A binder to this site on a Cro/CI family transcriptional regulator faced two kinds of chemistry at once. The target's helices and loops presented nonpolar side chains, which favor being buried, alongside acidic and basic ones, which are costly to strip of water unless they find a partner. An antibody Fv had to accommodate both with one surface.

The target sequence: MEELRIYLNALSLEQQHIFAKACGTSLGYLRKAISKDQKLGAELCVCIELISDKAISRKHLRPYDWKNIWLELMPD

The starting Fv, with its heavy and light variable domains: VH: QITLKESGPTLVKPTQTLTLTCTFSGFSLATSYGSESWIRQPPGKALEWLASINFFDIKYYNPSLKSRLTVTKDTSKNQVVLTMTNMDPVDTATYYCARGLGRVFHYWGQGTLVTVSS VL: DIQMTQSPSSLSTSVGDRVTITCRASQDITNDLAWYQQKPGKAPKLLIYDASRLQSGVASRFSGSGSGTDFTFTISSLQPEDVATYFCQQDLKPPLTFGQGTKLEIK

Modelled complex:
Amino acid sequence: MEELRIYLNALSLEQQHIFAKACGTSLGYLRKAISKDQKLGAELCVCIELISDKAISRKHLRPYDWKNIWLELMPD
Amino acid sequence: QITLKESGPTLVKPTQTLTLTCTFSGFSLATSYGSESWIRQPPGKALEWLASINFFDIKYYNPSLKSRLTVTKDTSKNQVVLTMTNMDPVDTATYYCARGLGRVFHYWGQGTLVTVSS
Amino acid sequence: DIQMTQSPSSLSTSVGDRVTITCRASQDITNDLAWYQQKPGKAPKLLIYDASRLQSGVASRFSGSGSGTDFTFTISSLQPEDVATYFCQQDLKPPLTFGQGTKLEIK
């Protein structure tokens, strides 16, 4: 969540809204989730990773259980 | 379909500033997510990532070179520009622009050799 | 910074042979690893991303495996056009870093 907060804070307010819309959510939702350290849904985590061009990874957003969600990222 | 072409001087004197331009065809910087990067390769040596700029104009620089590098994007010209100050003979390399998703470089320009000598 | 170390630095083998190149990251990068081919005088070409996923248009004889710190790149049956230098690259975080390369030649 820290990575997401830093990324958004580097954008203009207009770009923050564009980013959230591109991820299929709102800026208000993202800011609330950051403030409450709220666990984001798996689909939203993938969208954030894609739209940020990997500046924010789904592993950063779900650090405690990403291995249980994205089995393809596990070691052989 | 997607092509990248580097342009700029091929010979630079020590202490001068290098300016390289990458021109993109086959997609629009204004509407396409992803990032654009500059990578160099000294003759016979490993690739070195220099800088990246993403769709939202967020810039990333190699920390070892950060004070010397500026990357900018002009979406109206479909171009990305690298500026590198205080060139030295050790900076002699082939300079590539690249584009990709997820910090992987899917498309590369052909590269331009920049020689730094007196 | 994440260092990427390749082995071997060079390799000479015969057409039809299986080729294996390894890459080691100085820290856990999960599957955030790509492989590139660079022929003499040309730009690198992306072959493998996410450690094991074949880029579109790349021949199926190329493959990758591994996760964490240890990664393997394989050519199942070497072809004459595969003479090149091969690089790994970590894409987990800046500075984005490359392996020193493995020069592949045919006997």

Every structure and every change in binding here was predicted by computer, not measured in the lab. Residues are numbered sequentially along each chain, without an antibody numbering scheme.

In the starting model, heavy Tyr33, Phe56 and Ile58 lay against largely nonpolar parts of the target. Heavy Asn54 hydrogen-bonded to target Tyr7, while heavy Ser35, Gly102 and Arg103 engaged the target loop carrying Asp53 and Lys54. Light Thr30, Asp32 and Asp91 between them met target Lys54 and Lys59. Each mutant was made from the best design so far and compared with it, beginning with the starting Fv.

Heavy Y33R, in CDR-H1, was computed to be unfavorable. The tyrosine ring had rested against target Ile51, and with arginine there the complex could not be placed reliably, so no new contacts could be assigned. A flexible, charged side chain was probably a poor substitute for a flat ring beside an isoleucine, which offers nothing to compensate a charge.

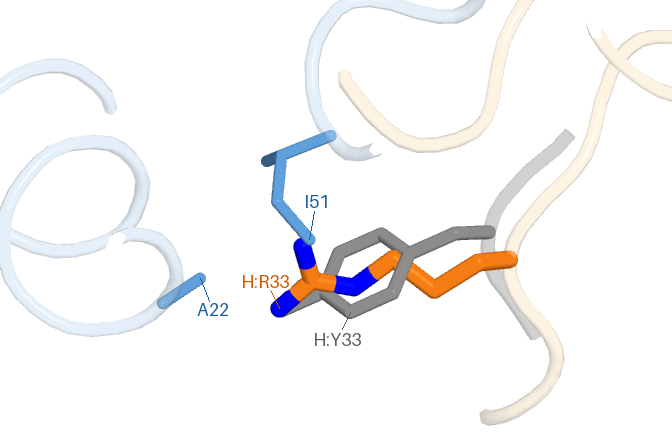
Heavy Y33R laid onto the earlier design's pose, with the old side chain in gray, the new one in orange, and target Ala22 and Ile51 in blue. The close-ups each come from a single predicted structure, whose polar contacts are dashed; some don't hold up in repeat predictions, and the text doesn't count them.

With light T30D, in CDR-L1, computed binding went down. Threonine had hydrogen-bonded to target Lys59 and lain against both that lysine and target Trp66. An aspartate near a lysine might suggest a salt bridge, but the prediction settled on no dependable arrangement. One plausible reading is that a short, strongly hydrated carboxylate suited the tryptophan and the lysine's hydrocarbon stem poorly.

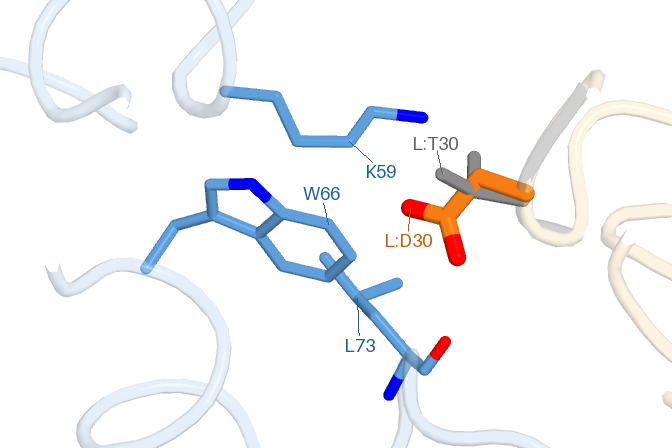
Light T30D superimposed on the earlier pose, beside target Lys59, Trp66 and Leu73.

The heavy F56S mutant came out behind in the prediction. This CDR-H2 phenylalanine had nestled among target Leu11, Gln15, Phe19 and Ile51, with a backbone hydrogen bond to Gln15. The mutant's binding geometry was uncertain. Serine is small and polar, so it presumably could not cover the nonpolar patch that the ring had occupied.

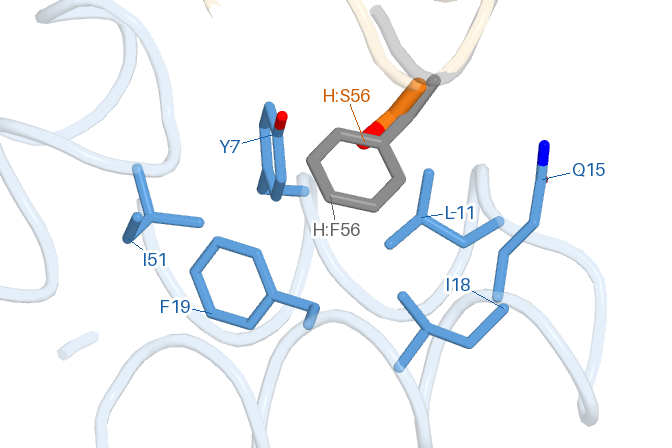
Heavy F56S overlaid on the earlier pose, with target Leu11, Gln15, Ile18, Phe19 and Ile51.

Heavy G102K, in CDR-H3, sent computed binding up sharply. Glycine had offered only a backbone hydrogen bond to target Asp53. Lysine kept that bond, lay along target Glu49 and Lys54, and formed a salt bridge with Glu49. Its positive charge also came near target Arg58, but the added packing and ion pair apparently outweighed any repulsion. This mutant became the best design so far, and G102K was carried forward.

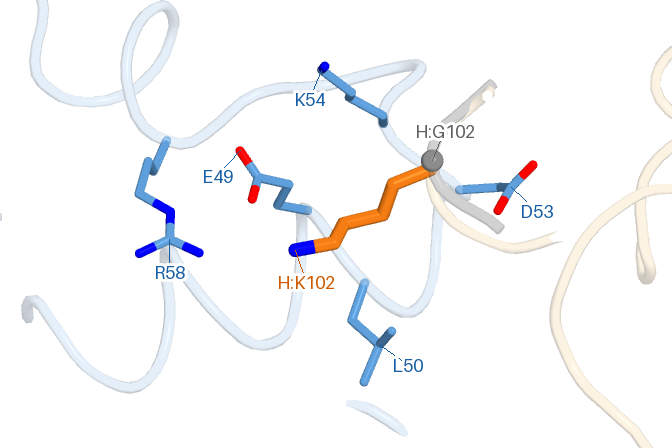
Heavy G102K among target Glu49, Leu50, Asp53, Lys54 and Arg58.

Light L92W, in CDR-L3, was computed to be unfavorable relative to the G102K design. Leucine had only grazed target Lys54, whereas tryptophan reached target Lys59 and His60. Elsewhere, heavy Ser35 gained a backbone hydrogen bond to target Asp53, and heavy Tyr33 lost a contact with target Ala22 that was present in the G102K design. The bulky ring may have shifted the Fv's seating, buying local contact at the expense of overall fit.

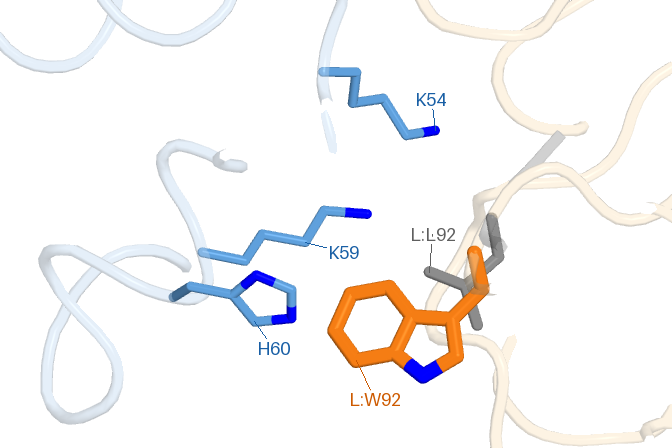
Light L92W near target Lys54, Lys59 and His60.

Light T30Y left computed binding essentially unchanged. In the best design so far, threonine hydrogen-bonded to target Lys59 and touched target Trp66. Tyrosine gave up the hydrogen bond and leaned against both residues, which seemed an even trade. Taken with T30D, this suggested that the position tolerated extra bulk more readily than a carboxylate. Threonine stayed.

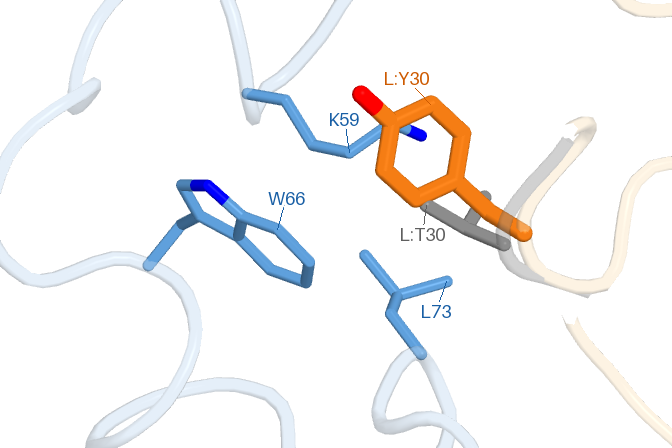
Light T30Y with target Lys59, Trp66 and Leu73.

The heavy N54F mutation, in CDR-H2, came out far behind in the prediction. Asparagine's hydrogen bond to target Tyr7 was replaced by ring contacts with target Ile51 and Asp53. Heavy Leu101 picked up a contact with target Leu50, but light Asp32 lost its salt bridge to target Lys59. The likely costs were the lost polar interactions and a nonpolar ring pressed against a charged aspartate.

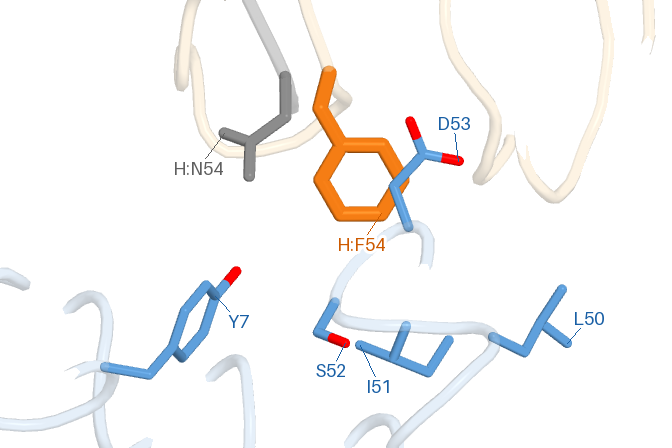
Heavy N54F alongside target Tyr7, Leu50, Ile51, Ser52 and Asp53.

Computed binding went down steeply with heavy F56Y. The phenylalanine had fitted against target Leu11, Gln15, Phe19 and Ile51, and adding just a hydroxyl left the complex without a trustworthy model. The tip of the ring may have had neither room for an oxygen nor a hydrogen-bonding partner for it. Together with F56S, this pointed to a patch that was selective for both size and nonpolar character.

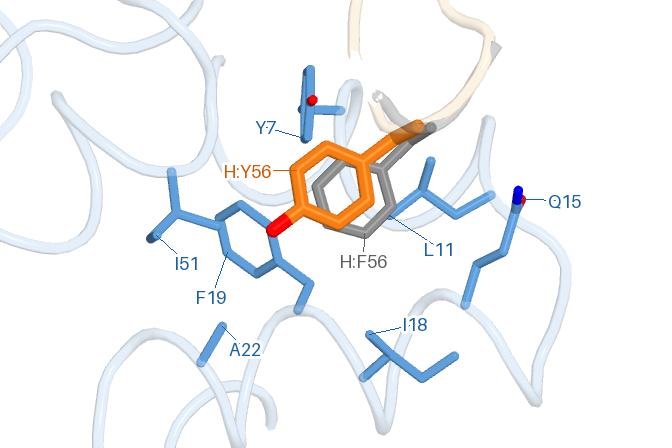
Heavy F56Y placed on the earlier pose, among target Leu11, Gln15, Ile18, Phe19, Ala22 and Ile51.

Light D32L, in CDR-L1, was computed to be strongly unfavorable. The aspartate had formed salt bridges with target Lys54 and Lys59, and no reliable binding mode emerged for the mutant. Leucine branches much as aspartate does but carries no charge, so it would be expected to leave two neighboring positive groups without their shared counterion.

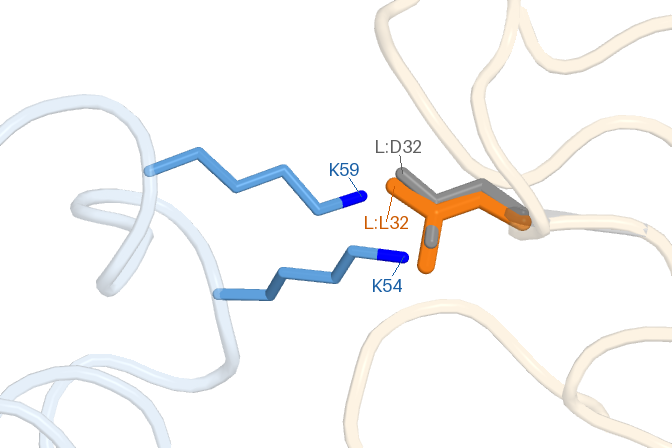
Light D32L superimposed on the earlier pose, with target Lys54 and Lys59.

Heavy K102A came out behind the best design so far in the prediction. Alanine preserved the backbone hydrogen bond to target Asp53 and still touched target Lys54, but both the packing and the salt bridge with target Glu49 disappeared. Removing the charge near target Arg58 evidently did not make up for this, implying that the outer part of the lysine contributed.

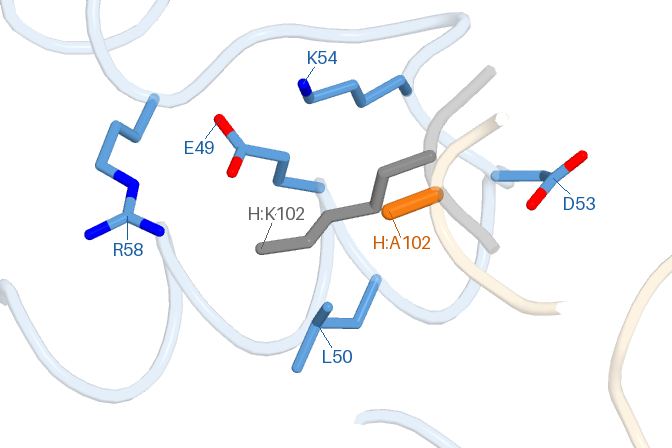
Heavy K102A with target Glu49, Leu50, Asp53, Lys54 and Arg58.

For heavy K102D, computed binding went down by a large margin. Like alanine, aspartate retained the backbone bond to target Asp53 and the contact with target Lys54. However, it put a negative charge close to target Glu49 and Asp53. Turning an attraction into a repulsion would explain why reversing the charge cost more than simply removing it.

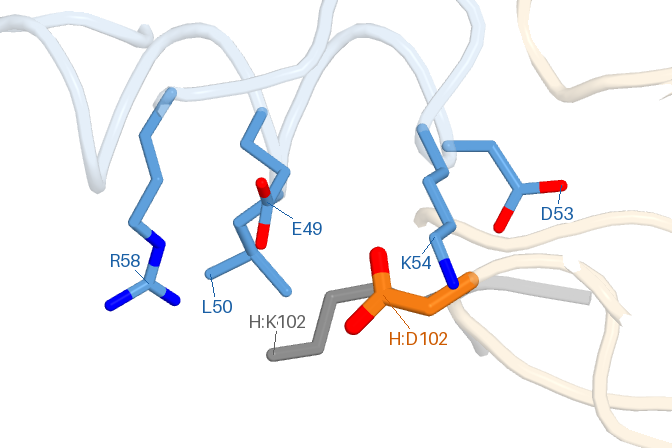
Heavy K102D beside target Glu49, Asp53, Lys54 and Arg58.

Heavy K102Y was computed to be unfavorable. Tyrosine spread across target Glu49, Leu50 and Lys54 and kept the backbone bond to target Asp53, but it could not form the salt bridge. Heavy Tyr33 also lost touch with target Ala22. Across the residues tried at heavy position 102, the simplest inference was that packing alone did not replace a positive charge able to reach target Glu49. Lysine was retained.

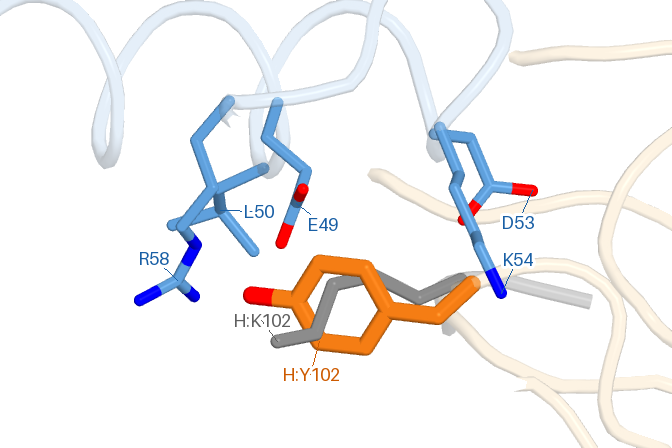
Heavy K102Y against target Glu49, Leu50, Asp53 and Lys54.

In the prediction, the CDR-H3 mutant heavy R103V fell far behind. Arginine had lain against target Lys54 and hydrogen-bonded to its backbone, while the valine mutant could not be positioned with confidence. Valine's short side chain has no hydrogen-bond donor, so it probably could not reproduce that grip. An arginine beside a lysine can look like a mismatch until one checks which atoms actually meet.

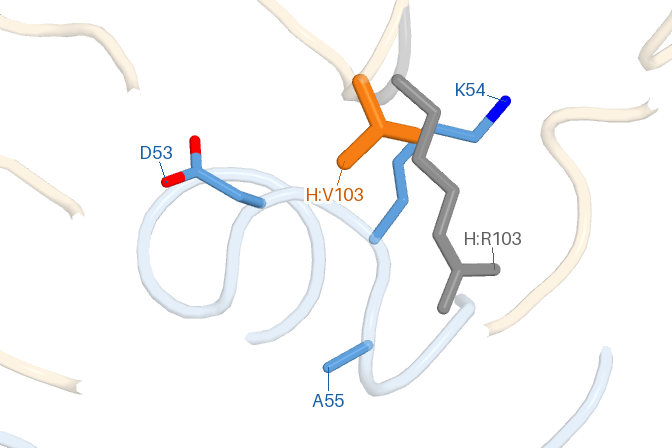
Heavy R103V overlaid on the earlier pose, near target Asp53, Lys54 and Ala55.

Heavy G34N, in CDR-H1, lowered computed binding. Glycine had made only marginal contact with target Asp53, and asparagine made no consistent contact with the target, so the contacts did not explain the result. Glycine may have permitted a backbone shape or tight spacing that a larger residue disturbed.

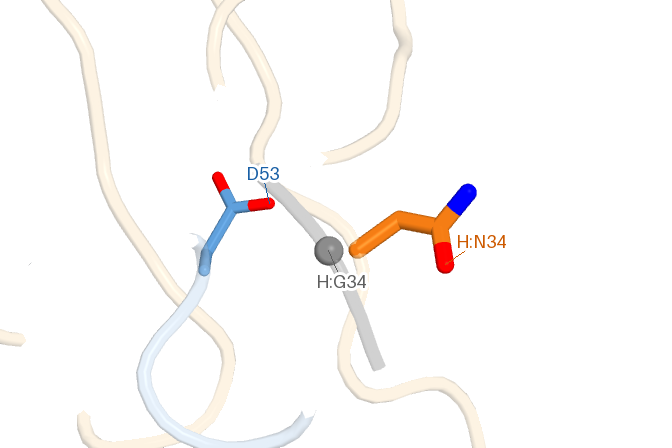
Heavy G34N and target Asp53.

The heavy Y33F mutant came out ahead in the prediction. Phenylalanine covered target Ala22 and Ile51 just as tyrosine had, and the new contacts appeared elsewhere. Heavy Lys102 added packing with target Leu50 and a backbone hydrogen bond to target Lys54, and light Ser67, in the framework, hydrogen-bonded to the backbone of target Met74. Dropping the hydroxyl may have let the ring settle more comfortably on a nonpolar surface, a reading consistent with Y33R. Y33F joined G102K in the best design so far.

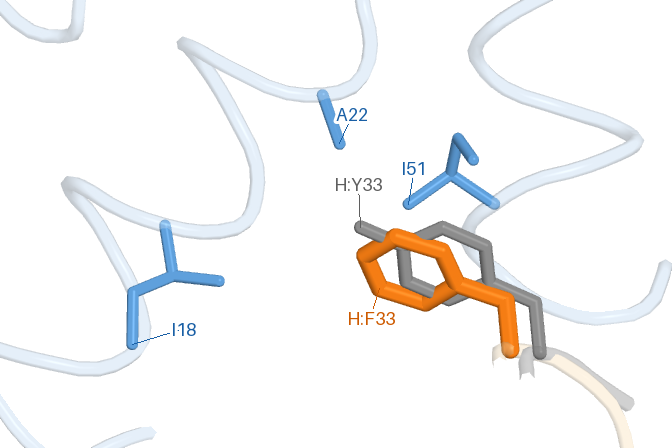
Heavy Y33F with target Ile18, Ala22 and Ile51.

Heavy N54E was computed to be favorable on that background and was kept. Glutamate maintained the hydrogen bond that asparagine had made to target Tyr7, and nearby heavy Phe56 gained a contact with target Ile18. A carboxylate is generally a stronger acceptor than an amide, and the longer side chain may also have eased the loop's fit. Either explanation agreed with the result for N54F, which had removed this hydrogen bond.

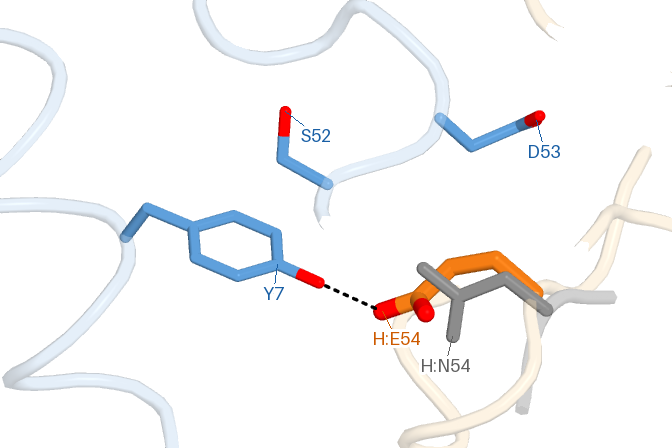
Heavy N54E near target Tyr7, Ser52 and Asp53.

The best design overall combined heavy Y33F, N54E and G102K with an unchanged light chain, and it came out far ahead of the starting Fv in the prediction. Its interface was modelled with confidence.

Its sequence: VH: QITLKESGPTLVKPTQTLTLTCTFSGFSLATSFGSESWIRQPPGKALEWLASIEFFDIKYYNPSLKSRLTVTKDTSKNQVVLTMTNMDPVDTATYYCARGLKRVFHYWGQGTLVTVSS VL: DIQMTQSPSSLSTSVGDRVTITCRASQDITNDLAWYQQKPGKAPKLLIYDASRLQSGVASRFSGSGSGTDFTFTISSLQPEDVATYFCQQDLKPPLTFGQGTKLEIK

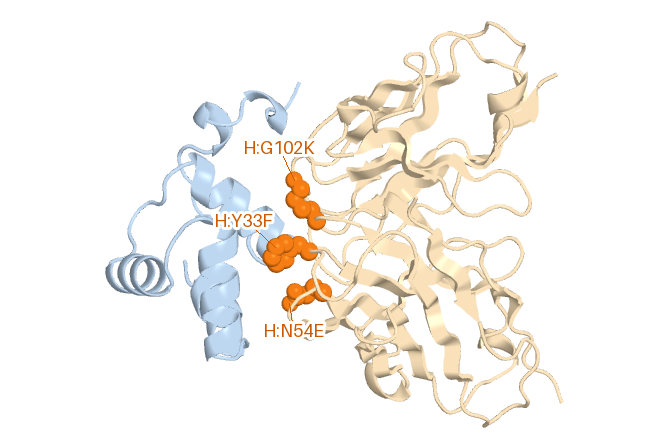
The whole final complex, with the target in pale blue, the binder in pale orange, and the side chains changed by heavy Y33F, N54E and G102K as orange spheres.

On the nonpolar side of this site, the predictions favored plain aromatic rings: heavy Phe56 against target Leu11, Gln15, Ile18, Phe19 and Ile51, and heavy Phe33 against target Ala22 and Ile51. Beside them, heavy position 54 did best with a hydrogen-bond acceptor for target Tyr7, and glutamate led among those tried.

On the charged side, they favored a long, positive side chain at heavy 102 to pair with target Glu49, arginine at heavy 103 to hold the backbone of target Lys54, and aspartate at light 32 to bridge target Lys54 and Lys59. Heavy Ser35 and light Asp91 supplied further polar contacts to target Asp53 and Lys54 respectively, though neither was varied. Light position 30 accepted threonine or tyrosine about equally.

The predictions argued against polar or charged replacements for the two phenylalanines, even tyrosine, and against nonpolar residues at heavy 54, heavy 103 or light 32. They also disfavored aspartate at heavy 102 or light 30, and the added bulk tried at heavy 34 or light 92. Extra contact was not enough by itself: the designs predicted to bind best matched each side chain to the charge, polarity and shape of the target surface facing it.